Picture the face of the target that this binder covers: two helices side by side, with the loop that follows the second one. Much of that face is greasy, lined with leucine, isoleucine, valine and alanine. Its rim is more mixed, with an arginine and a lysine giving positive charge on one side and a glutamate giving negative charge on another. The target is a glutathione transferase from Protostomia, a member of a family best known for attaching glutathione to other small molecules. The stretch used here was:

Target sequence: MAQYKLTYFNGRGAAEIIRQLFVVAEKDYEDIRISGEDWPKHKAAMPFGQMPVLDVDGKKLGQSYSIARYLAKQFGTISLIH

The binder is a small helical protein of 94 residues, and this was the starting point:

Starting design: SRRALLIVIIFLRLLINLAKNGVSDEDFREVLRDIKDTFKRMYREIKRSGEPDEELLRFLAELIRLFERLLENPDMPAEERGEEIERIEDRYLS

One caution before we begin: the structures and the verdicts alike came from comparing interface scores in a structure prediction model, and nothing was measured at the bench.

In the starting model, binder helix 1 lay along the greasy strip. Its L6, I7, I10, F11 and L14 met target residues from I17 to V24, with F11 also reaching L71 and A72. At one end, binder R3 paired with target E26. Binder helix 2 crossed the charged side, where E30 and D34 faced target R69 and V31 sat against Y65 and R69. Each mutant below was built on the best design so far and compared with it.

We began with F11Y. Binder F11, in helix 1, packed on target L21, L71 and A72, and tyrosine keeps the ring but adds a hydroxyl. The mutant ranked worse than the starting design, which stayed in place. Y11 still touched L21 and A72 and gained hydrogen bonds to the backbone of L71 and A72. Those bonds evidently did not pay their way, perhaps because a polar group had been brought into a greasy spot.

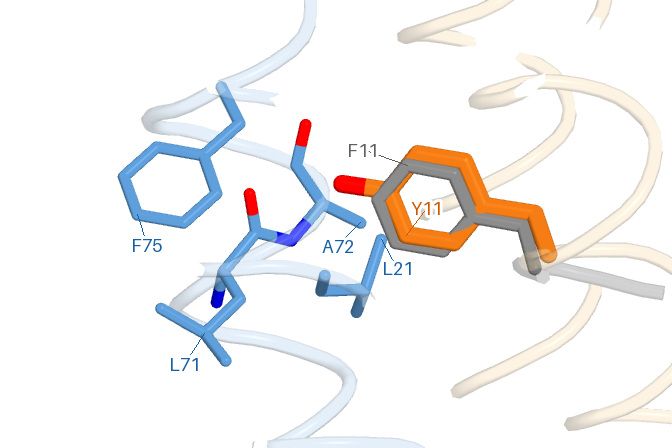
F11Y in close-up, with the old side chain in gray, the new one in orange and target residues L21, L71, A72 and F75 in blue. Dashes in these pictures mark polar contacts in a single prediction; only those that persist from model to model count as bonds in the text.

Next came L14R, further along the same helix. L14 rested on target I17, and the mutation put a long, charged side chain there. Predicted affinity was far lower, so the starting design was kept. The model could not settle on a reliable placement, so there are no new contacts to read. The likely reason is simple: a positive charge is costly to bury among nonpolar side chains.

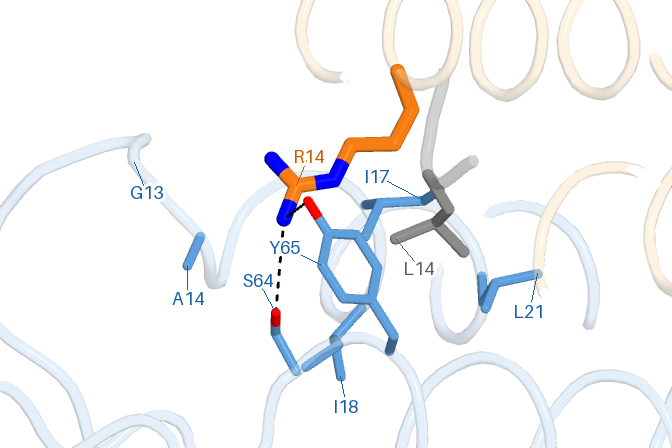
L14R in close-up, near target residues A14, I17, I18 and L21.

The third mutant moved to helix 2 with V31Q. V31 packed on target Y65 and R69, and glutamine is longer and polar. This was predicted to weaken binding by a large margin, and the starting design still stood. Again the model gave no dependable placement. Glutamine's amide probably suited this partly greasy pocket poorly.

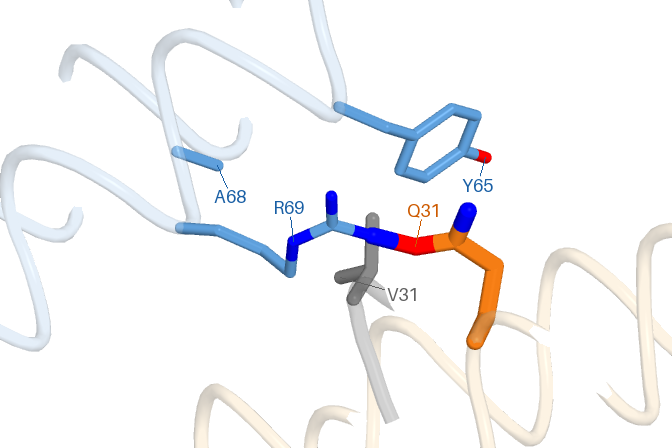
V31Q in close-up, beside target residues Y65, A68 and R69.

Then I7N, back on helix 1. I7 sat against target L21, and asparagine is smaller and polar. The result was a large predicted loss, and the starting design was retained. No trustworthy arrangement emerged here either. The plainest inference is that a greasy contact was traded for an amide with nothing evident to satisfy it.

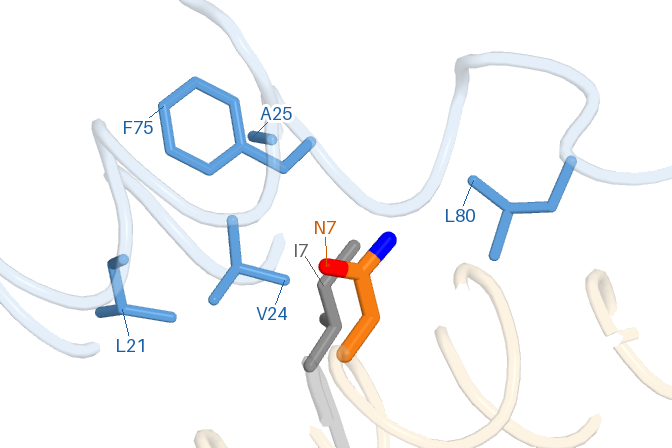
I7N in close-up, near target residues L21, V24, A25, F75 and L80.

E30L tested a charged position. Binder E30, in helix 2, both packed on target R69 and formed a salt bridge with it, so the mutation gave up an attraction between opposite charges. The mutant ranked better, and it became the best design so far. L30 still packed on R69, now without the salt bridge, and neighboring V31 picked up a contact with target A68. Arginine has a long nonpolar stretch that a leucine can cover, and binder D34 was already on hand as an acidic partner, which may be why the lost charge was affordable.

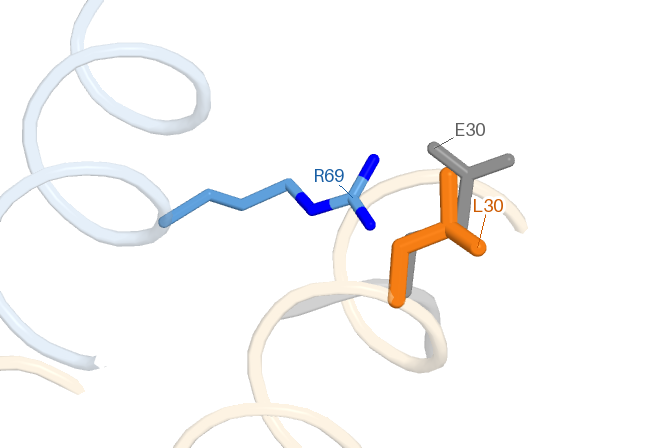
E30L in close-up, against target residue R69.

With leucine at 30 carried forward, the next mutant was I7Y. In this design I7 packed on target L21, V24 and A25, and tyrosine offered a larger, aromatic side chain. It was predicted to diminish binding, so the E30L design remained the best. Y7 kept all the old contacts and added target F75 and L80. More contact did not mean a better rank, and the contacts themselves do not say why; the extra bulk or the hydroxyl may have carried a cost.

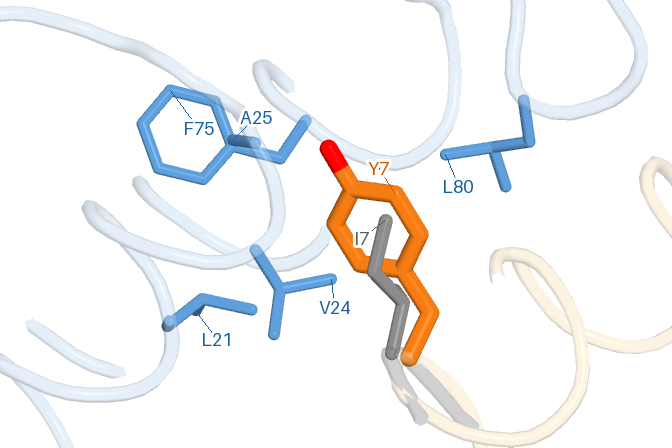
I7Y in close-up, with target residues L21, V24, A25, F75 and L80.

R3Y came next, at the start of helix 1. R3 packed on target V24 and hydrogen-bonded to the backbone of A25, with the acidic E26 close by. Replacing it with tyrosine brought a steep drop in predicted affinity, and the best design so far did not change. The model offered no firm position for Y3. Losing a positive charge beside a negative residue is the probable reason.

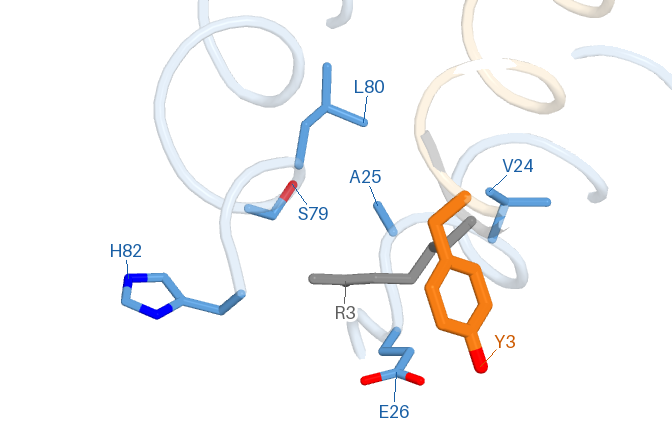
R3Y in close-up, near target residues V24, A25, E26 and L80.

The next mutant carried three mutations at once, I10T/N17E/D27E. I10 packed on target Q20, L21 and V24; N17 on target I17; and D27, in helix 2, on target Y65. Together they were predicted to strengthen binding, and the triple mutant became the best design so far. T10 kept Q20 and L21 but let go of V24. E17 held I17 and added target G13 and A14, while E27 stayed on Y65. Elsewhere R3 gained E26, R13 gained I17 and L14 gained A14, though V31 lost A68. The longer side chain at 17 could account for its wider reach, but the three mutations were made together, so none can claim the gain.

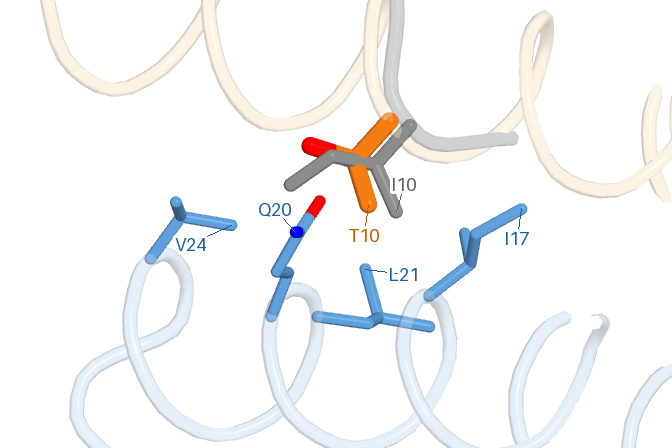
I10T, one of three mutations in this mutant, in close-up with target residues I17, Q20, L21 and V24.

On that new background came L14V/L30T/I35L. L14 now packed on target A14, I17, I18 and A68; L30 lay on R69; and I35, in helix 2, only grazed A72. This mutant ranked far worse, and the triple mutant before it was kept. V14 held on to I17 alone, T30 still met R69, and L35 packed on A72 more fully. E17 lost its contacts with G13, A14 and I17. The shorter valine, filling less of the groove, may be part of the story, but the three changes cannot be separated.

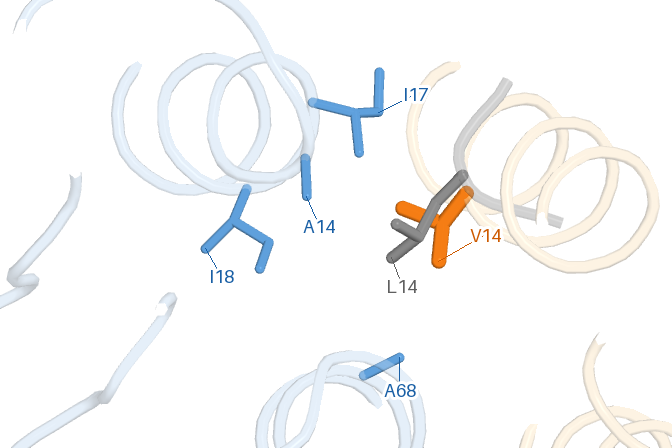
L14V, one of three mutations in this mutant, in close-up with target residues A14, I17, I18 and A68.

V31T returned to the middle of helix 2, where V31 packed on target Y65 and R69. Threonine is close to valine in size but carries a hydroxyl. Even so, there was a large predicted loss, and the best design so far held. T31 kept R69 and lost Y65, and the whole binder shifted on the target: F11 came away from L71, and L14 from A14 and I18, while T10, L18 and N21 made some new contacts. As with glutamine here, added polarity is the likeliest culprit.

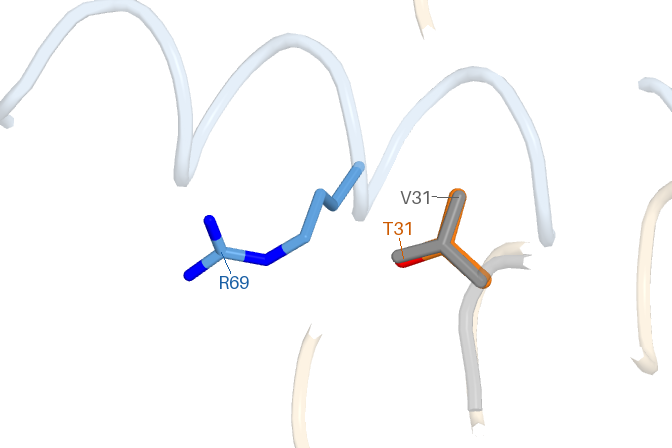
V31T in close-up near target residue R69, with the old binder laid onto the new pose.

Then another triple, E17K/V31L/I35D. E17 packed on target G13, A14 and I17, V31 on Y65 and R69, and I35 brushed A72. Predicted affinity was far lower, and nothing was carried forward. The model found no convincing pose for any of the three new side chains. The mutant reversed a charge at 17 and placed a new one at 35, either of which could hurt, but the blame cannot be divided.

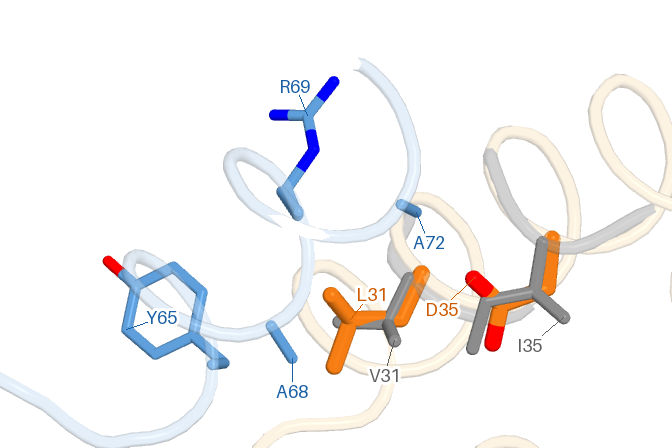
V31L and I35D in close-up, laid onto the earlier design's pose, with target residues Y65, A68, R69 and A72.

F11M/T38A/E45D followed. F11 packed on target L21, L71 and A72. In helix 2, T38 hydrogen-bonded to the backbone of A72, and E45 both packed on I78 and hydrogen-bonded to its backbone. The mutant ranked level with the best design so far, which therefore stayed. M11 now touched F75 instead of its former partners, A38 made only light contact with A72 and G76, and D45 only light contact with T77 and L80. V31 regained A68. Gains and losses may have offset one another, though this mutant alone cannot show it.

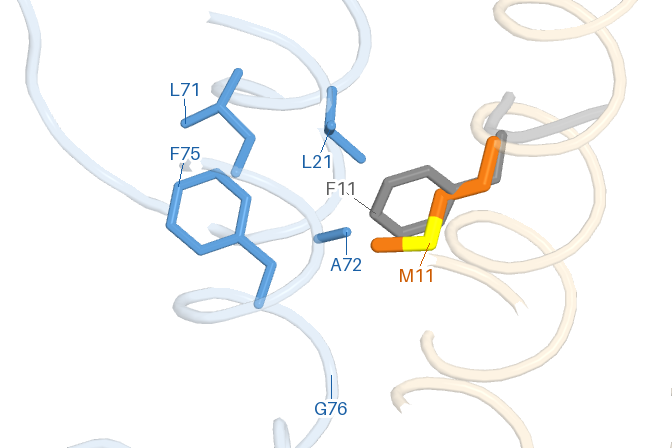
F11M, one of three mutations in this mutant, in close-up with target residues L21, L71, A72, F75 and G76.

Next, R13F/E27L/V31L. R13 packed on target I17, E27 on Y65, and V31 on Y65 and R69; all three mutations brought in larger or greasier side chains. The mutant was predicted to weaken binding severely, and the best design so far was untouched. No reliable contacts could be assigned to F13, L27 or L31. Two charged side chains were lost at once, which may have mattered, but nothing here isolates a cause.

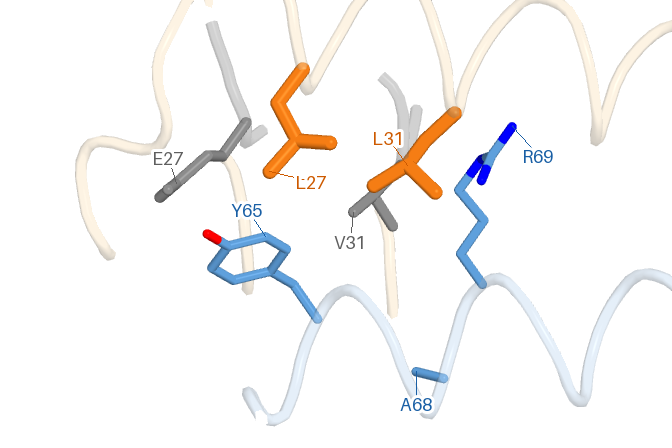
V31L and E27L in close-up, with target residues Y65, A68 and R69.

T38A was then tried by itself. It removed the side chain that hydrogen-bonded to the backbone of target A72. This was predicted to boost binding, and the mutant became the best design so far. A38 packed on G76, V31 met A68, M42 met T77, and E45 gained a hydrogen bond to T77, while L14 lost I18. A small, nonpolar side chain may simply fit this close spot better. The result also suggests that F11M and E45D, tested earlier alongside T38A, had together held back its benefit.

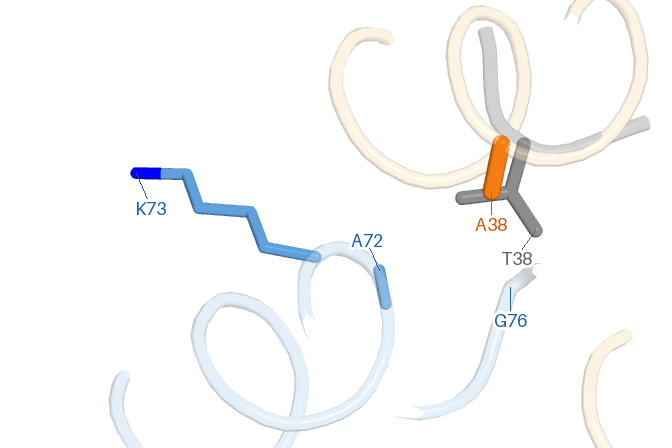
T38A in close-up, near target residues A72, K73 and G76.

L60I looked at helix 3, where L60 had no steady contact with the target. Predicted affinity was essentially unchanged, so the T38A design stayed in front. I60 found no partner on the target either, and the only shift was that D34 no longer packed on R69. A swap between two greasy side chains of equal size, away from the interface, would be expected to matter little.

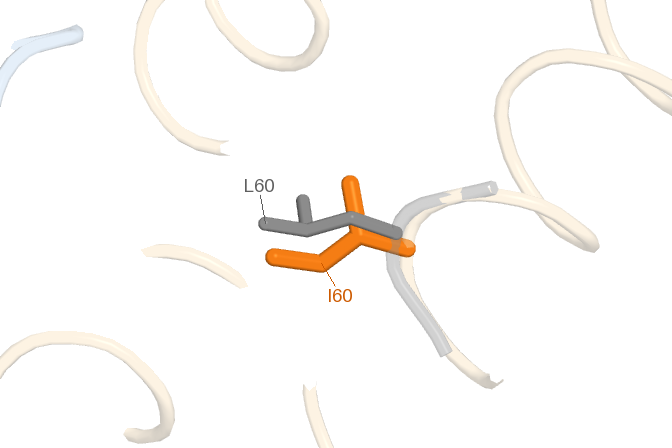
L60I in close-up, where no target residue lies close enough to be drawn.

The next mutant was I7M, at a position now packed on target V24. Methionine is longer and more flexible, but still nonpolar. It made no real difference to the predicted ranking, and the best design so far was kept. M7 touched V24, A25, F75 and I81, R3 formed hydrogen bonds to the backbone of V24 and I81, and F11 reached G76, while L14 lost A14. The added contacts brought no predicted gain, perhaps because a flexible side chain gives up freedom when it is pinned down.

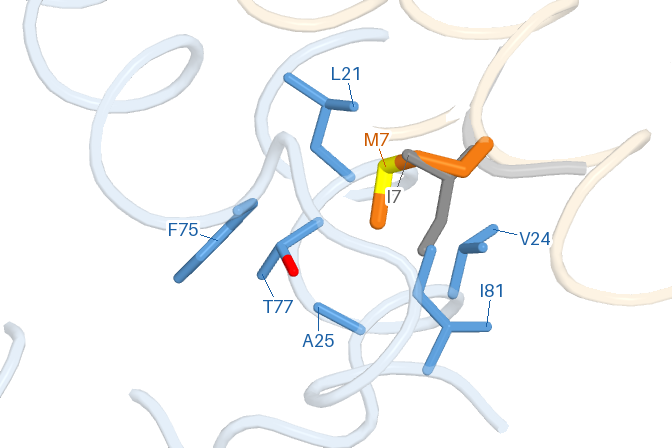
I7M in close-up, with target residues L21, V24, A25, F75 and I81.

That was the end of the series, so the overall best was the T38A design, which also carried E30L and I10T/N17E/D27E. It ranked far better than the starting design, and its modelled interface was confident.

Final design: SRRALLIVITFLRLLIELAKNGVSDEEFRLVLRDIKDAFKRMYREIKRSGEPDEELLRFLAELIRLFERLLENPDMPAEERGEEIERIEDRYLS

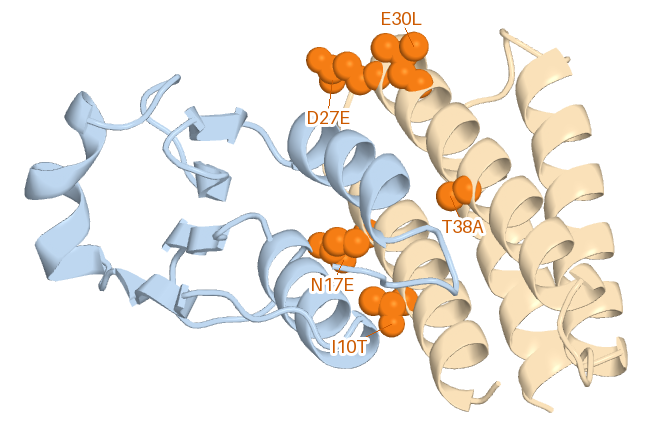
The whole final complex, with the target in pale blue, the binder in pale orange and the side chains that differ from the start shown as orange spheres.

So what does this target want from a binder? The predictions favor a greasy ridge on helix 1, set against the strip from A14 to V24. Position 7 should be nonpolar: isoleucine and methionine ranked alike, tyrosine worse and asparagine far worse. At 11, phenylalanine was preferred to tyrosine; methionine was seen only in company, so its own effect is unsettled. At 14, leucine is the safe choice. Arginine was strongly disfavored, and valine appeared only within a losing triple.

On helix 2, keep valine at 31. Glutamine and threonine each failed badly alone, while leucine was never tested by itself. Leucine suits position 30, over R69, with D34 nearby to answer the positive charge of R69 and K73. Alanine suits position 38, close to G76. At the rim, keep arginine at 3, facing E26. Threonine at 10 and glutamate at 17 and 27 came as a winning set, so they are best kept together until someone separates them.

Above all, the predictions warn against putting polar or charged side chains into the greasy center, and against judging a mutation by its contacts alone. Tyrosine at 7 added contacts and ranked worse, while alanine at 38 gave up a hydrogen bond and ranked better.